Researcher: The target is a DUF2849 domain-containing protein from Alphaproteobacteria: MALKIITANKVKNGAVVYLSAEKWSERINDSAVSSSEKEEKKLEEKAKKSVETQVVIDPYLIEVIQKNGNIVPTRYRELIRAKGPTTDPKLKKNN

The starting nanobody, numbered sequentially along its chain, is: QVQLQESGGGLVQAGGSLRLSCAASGTIYEILLMGWYRQAPGKERELVAGIPNRGELYYADSVKSRFTISRDNAKNTVYLQMNSLKPEDTAVYYCAARVLGDGVRQYWGQGTQVTVSS

Modeller: All structures and binding outcomes here are predictions, with no affinity measurements behind them.

Researcher: Would Leu33Asn, in the binder's CDR1, be predicted to help or hurt the interaction?

Modeller: Leu33 has no reliable contacts, as the starting design has no settled pose. The mutation is predicted to hurt. The variant finds no pose either, so contacts cannot say why.

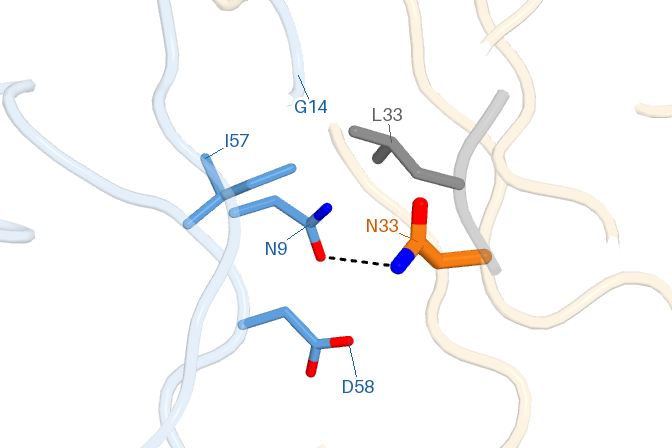
Leu33Asn near target Asn9, Gly14, Ile57 and Asp58, with the old side chain gray, the new one orange and the target blue. Only one of the repeated predictions is pictured each time, with dashes for its possible hydrogen bonds; some don't hold up in repeat predictions, and the text doesn't count them.

Researcher: Is Tyr58His, in CDR2, expected to increase affinity?

Modeller: Tyr58 likewise has no known partners. A decrease is expected, unexplained because the placement stays uncertain.

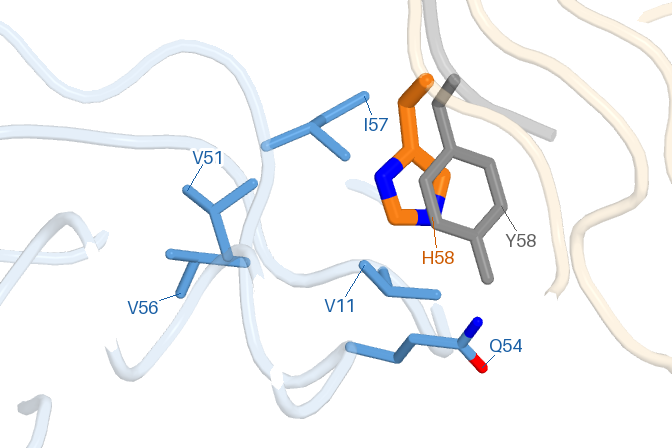
Tyr58His with target Val11, Gln54 and Ile57.

Researcher: Is the CDR3 variant Arg105Lys predicted to bind worse?

Modeller: Arg105's contacts are also undefined. It should bind about equally, still without a pose. The starting design remains the current lead.

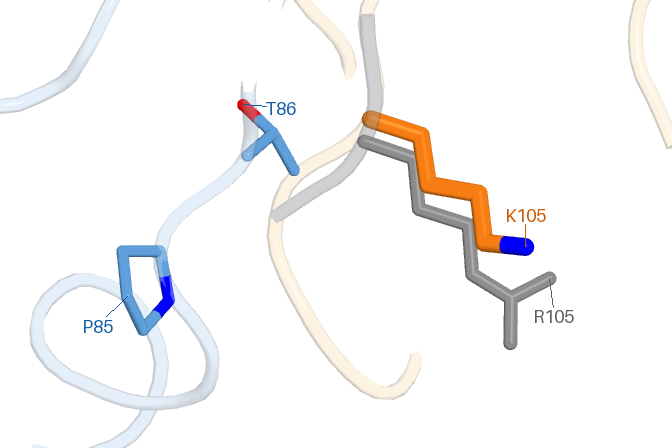
Arg105Lys with target Pro85 and Thr86.

Researcher: True or false: with Val104Gln, in CDR3, predicted binding falls below the current lead's.

Modeller: Val104 has no assignable contacts. False; predicted binding improves, and this becomes the current lead. A credible pose appears, with Gln104 lying against target Ala15 and Val16 and hydrogen-bonding to Val16's backbone. Its amide probably anchors the loop to that strand in a way valine's side chain cannot.

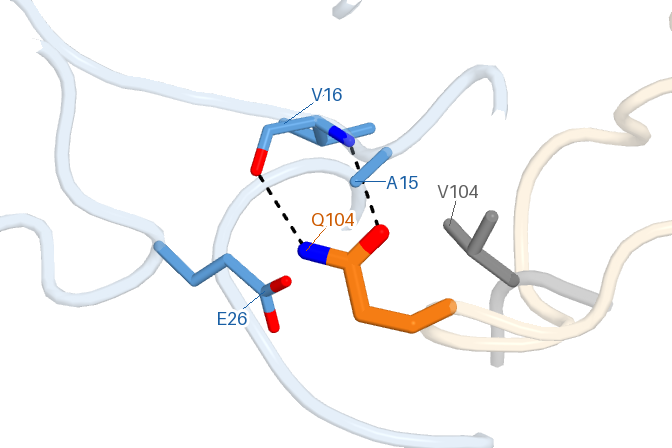
Val104Gln with target Ala15 and Val16, the old binder laid onto the new pose.

Researcher: Would Glu30Leu + Tyr58Glu + Arg98Lys help or hurt in the model?

Modeller: Glu30, in CDR1, forms a salt bridge with target Arg77. Tyr58 rests on target Val11, Gln54 and Ile57. Arg98, in CDR3, hydrogen-bonds to the backbone of target Asn13 and Gly14 and packs against Gly14 and Ala15. The set is predicted to hurt badly, and the pose dissolves. Losing a charge pair, an aromatic ring and arginine's spread of hydrogen-bond donors could each contribute.

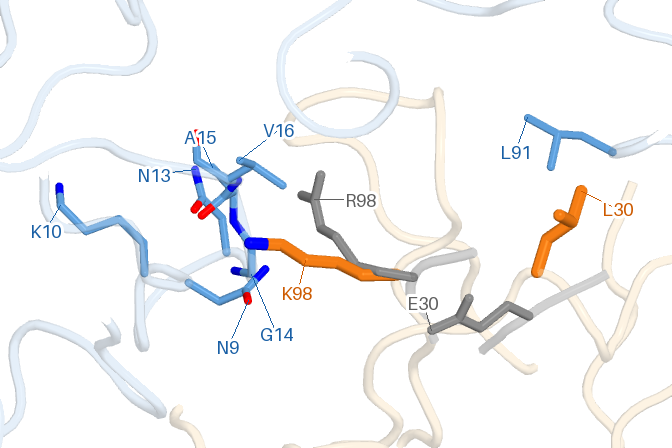
Arg98Lys and Glu30Leu laid onto the earlier pose, with target Asn13, Gly14, Ala15 and Leu91.

Researcher: Is Tyr29Arg + Arg54His + Gln106His expected to raise affinity?

Modeller: Tyr29, in CDR1, packs against target Lys90 and Leu91. Arg54, in CDR2, grazes target Asp58, and Gln106, in CDR3, hydrogen-bonds to target Asn13's backbone. No; a decrease is expected. His54 packs on target Asp58 and Tyr60, His106 keeps the backbone bond, and binder Asn53 gains a bond to target Arg77. But Arg29 only brushes target Ile80, and the backbone hydrogen bond between binder Gly101 and target Thr86 disappears. Those losses may outweigh the gains, though no mutation is isolated.

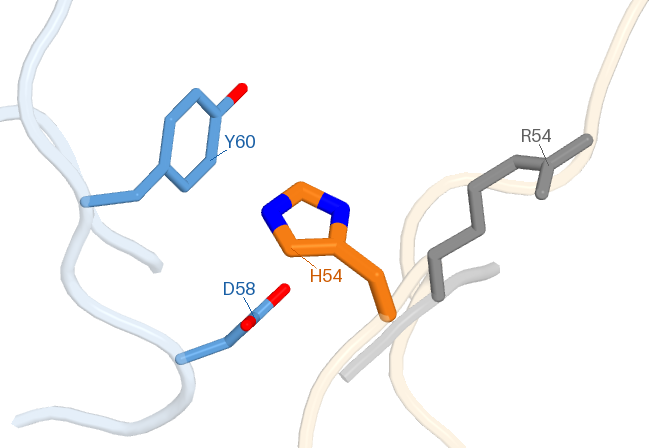
Arg54His with target Asp58 and Tyr60.

Researcher: Is Gly101Met + Asp102Met + Gln104Ile, all in CDR3, predicted to bind worse?

Modeller: Gly101 bonds to target Thr86, Asp102 forms a salt bridge with target Lys92, and Gln104 holds target Ala15 and Val16. Yes, far worse in the prediction, with no dependable pose. Together, these hydrophobic replacements probably remove polar anchors and crowd the loop.

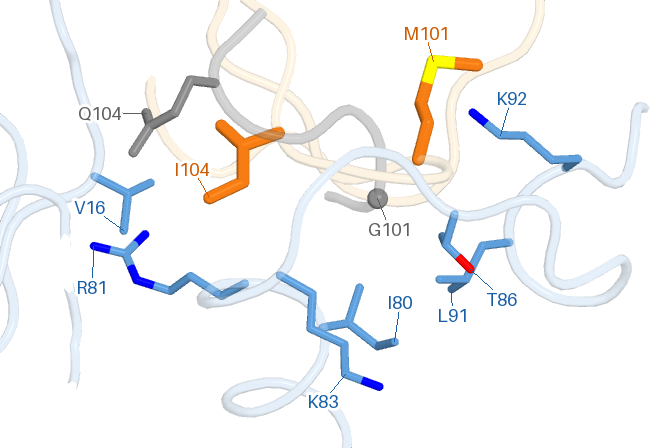
Gln104Ile and Gly101Met laid onto the earlier pose, with target Val16, Arg81 and Thr86.

Researcher: True or false: Tyr58Phe weakens predicted binding.

Modeller: Tyr58 sits on target Val11, Gln54 and Ile57. False; it is predicted to bind better and becomes the current lead. Phe58 keeps all three partners, and binder Tyr59's backbone gains a hydrogen bond to target Gln54. This largely hydrophobic patch seems to need the ring more than the hydroxyl.

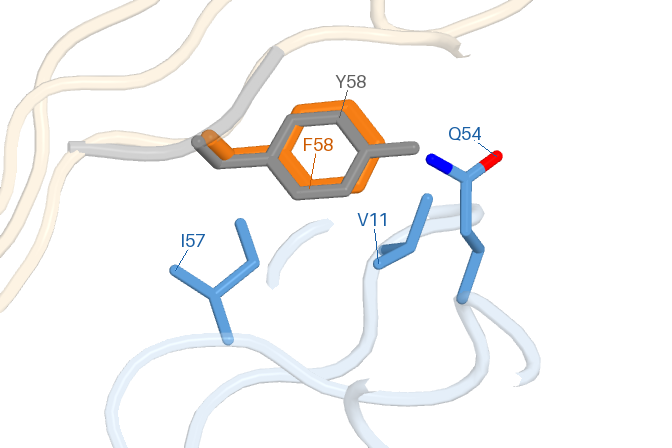
Tyr58Phe with target Val11, Gln54 and Ile57.

Researcher: Would Asn53Ser, in CDR2, be expected to help or hurt?

Modeller: Asn53 only just reaches target Arg77. Serine is predicted to help, and is carried forward. It hydrogen-bonds to Arg77, perhaps because the shorter side chain positions its oxygen better.

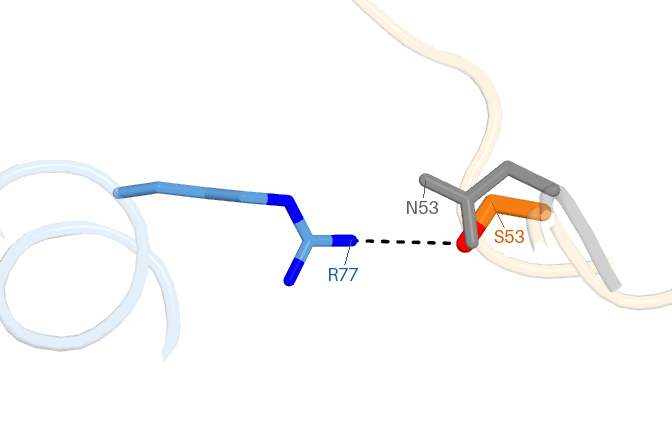
Asn53Ser with target Arg77.

Researcher: Is Tyr29Phe expected to increase affinity?

Modeller: In the current lead, Tyr29 leans on target Leu91. No; a decrease is expected. Phe29 makes no lasting contact, Gly101 and Gln104 lose their hydrogen bonds to the target backbone, and Gln104 leaves target Ala15. The hydroxyl may help seat the ring, although no bond from it is evident.

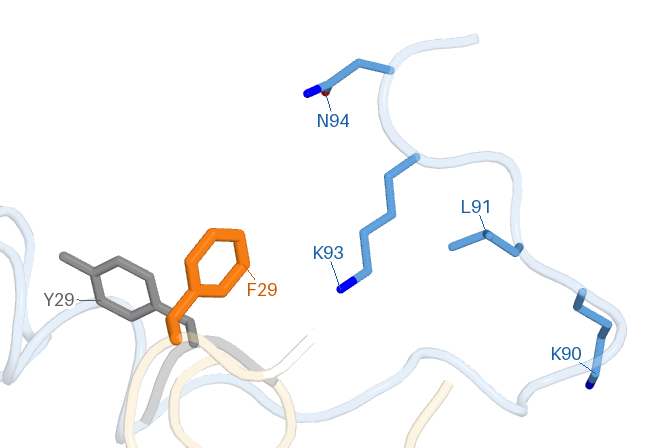
Tyr29Phe with target Lys90 and Leu91.

Researcher: Is Leu32Asn, in CDR1, predicted to bind worse?

Modeller: Leu32 lightly touches target Val16, Arg77 and Arg81. Yes, predicted binding is far worse. Asn32 hydrogen-bonds to target Asn9 and Arg81, but Gly101's bond and Gln104's packing are lost. Leucine may support the neighbouring CDR3 in a way the new bonds cannot replace.

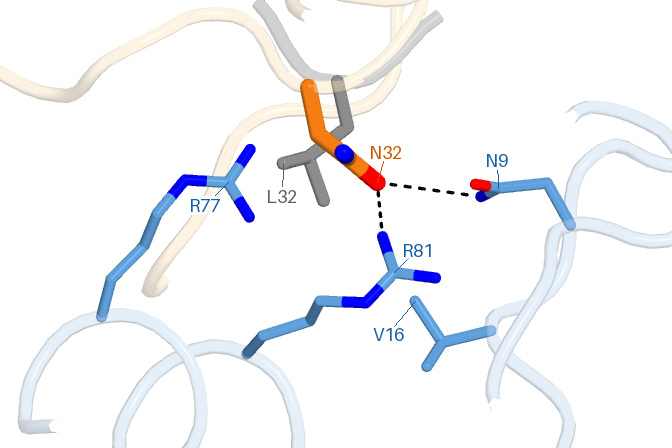
Leu32Asn with target Asn9, Val16, Arg77 and Arg81.

Researcher: True or false: Pro52Ala + Glu56Thr + Asp102Glu is predicted to bind less well than the current lead.

Modeller: In CDR2, Pro52 packs on target Ile57 and Asp58, while Glu56 skims Ile57. Asp102 now only grazes target Pro85. False; predicted binding is better, and all three are kept. Ala52 still touches target Asp58, Thr56 packs against it and hydrogen-bonds to it, and binder Arg54 gains a salt bridge with it. Glu102 remains marginal. Removing a negative charge near Asp58 plausibly lets CDR2 close in, but the credit cannot be divided.

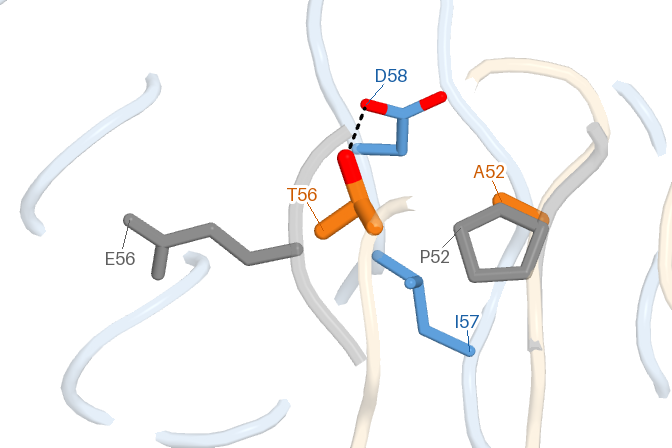
Pro52Ala and Glu56Thr with target Ile57 and Asp58.

Researcher: Would Phe58Tyr help or hurt the modelled interaction?

Modeller: Phe58 covers target Val11, Gln54 and Ile57. Neither, really, in the prediction, so phenylalanine stays. Tyr58 keeps that packing and adds a hydrogen bond to Gln54. Phenylalanine's earlier advantage apparently depends on the surrounding sequence; here either ring serves.

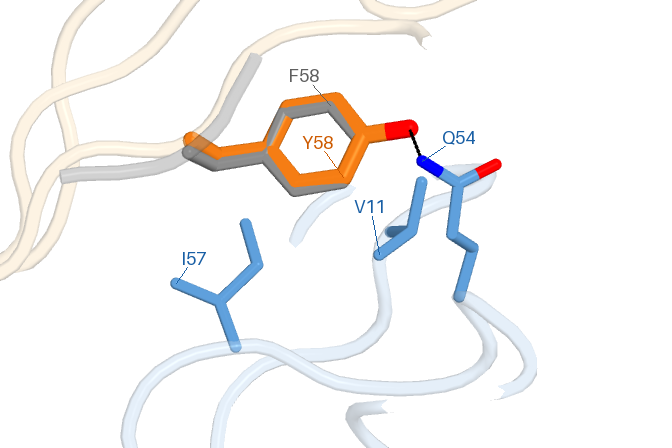
Phe58Tyr with target Val11, Gln54 and Ile57.

Researcher: Is Arg105Gln expected to raise affinity?

Modeller: Arg105 has no persistent target contact. No change is expected, and the current lead stands. Gln105 has none either, which may explain why both glutamine and lysine are tolerated.

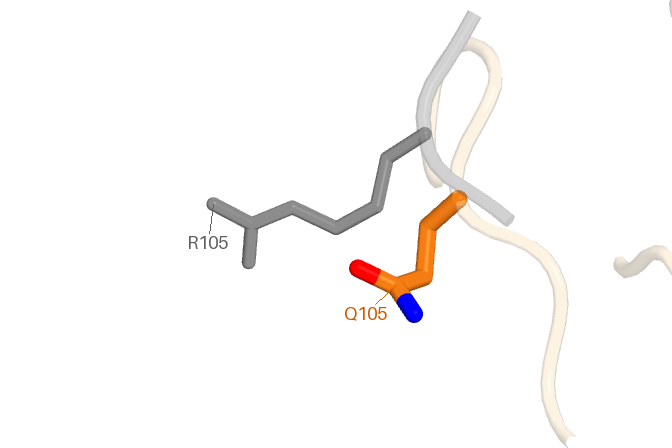
Arg105Gln, with no target residue close enough to be drawn.

Researcher: Is Tyr29Ser + Arg98Lys + Leu100Phe predicted to bind worse?

Modeller: Tyr29 packs on target Lys90 and Leu91, Arg98 grips target Asn13 through Ala15, and Leu100, in CDR3, lies against target Ile80 and Arg81. Yes, far worse by prediction. Phe100 adds target Arg77, but Ser29 loses contact and Lys98 retains only packing on target Gly14. Binder Thr27 leaves target Lys92, and the hydrogen bonds from Ser53 and Gly101 vanish. Several anchors seem to fail together, so none takes the blame alone.

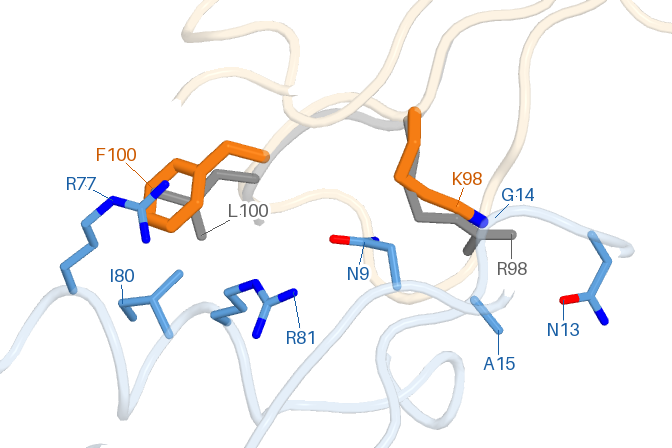
Arg98Lys and Leu100Phe with target Asn13, Gly14, Arg77, Ile80 and Arg81.

Researcher: True or false: Glu102Trp lowers predicted binding.

Modeller: Glu102 scarcely meets target Pro85. True; it is predicted to bind less well. Trp102 packs on target Lys83 and binder Leu32 on target Arg81, but Thr27 and Tyr29 lose their packing and Gly101 its bond. The bulky ring probably shifts the loops.

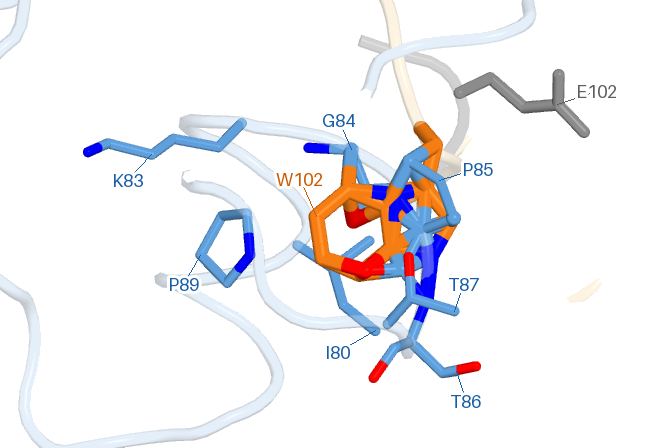
Glu102Trp with target Lys83, Pro85 and Thr86.

Researcher: Which candidate is best overall?

Modeller: The one carrying Pro52Ala + Asn53Ser + Glu56Thr + Tyr58Phe + Asp102Glu + Val104Gln. It has a confident modelled interface and is predicted to bind far better than the start: QVQLQESGGGLVQAGGSLRLSCAASGTIYEILLMGWYRQAPGKERELVAGIASRGTLFYADSVKSRFTISRDNAKNTVYLQMNSLKPEDTAVYYCAARVLGEGQRQYWGQGTQVTVSS

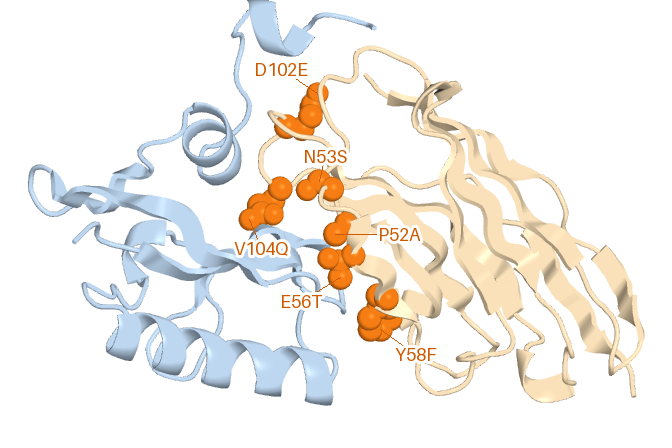
The final complex, target pale blue and binder pale orange, with side chains that differ from the start as orange spheres.

Researcher: What does this target want from a binder?

Modeller: The predictions favor a CDR3 that hydrogen-bonds to the target's backbone: Arg98 and Gln106 around target Asn13 and Gly14, Gln104 at target Val16, and Gly101 at target Thr86, with Leu100 packing on target Ile80 and Arg81.

In CDR2, they favor phenylalanine or tyrosine at 58 over target Val11 and Ile57, a small hydroxyl at 53 for target Arg77, and Ala52, Arg54 and Thr56 together around target Asp58. In CDR1, they favor Tyr29 against target Lys90 and Leu91, acidic Glu30 opposite target Arg77, and leucine at 32 and 33. Framework Tyr37, Leu47 and Asp61 also contact the target, though they are untested. Position 105 appears tolerant.

The predictions argue against asparagine at 32 or 33, replacing Tyr29, tryptophan at 102, and wholesale hydrophobic changes in CDR3. New contacts are a poor trade when the backbone bonds go: Gly101's bond to target Thr86 is missing from every weaker candidate that keeps a pose.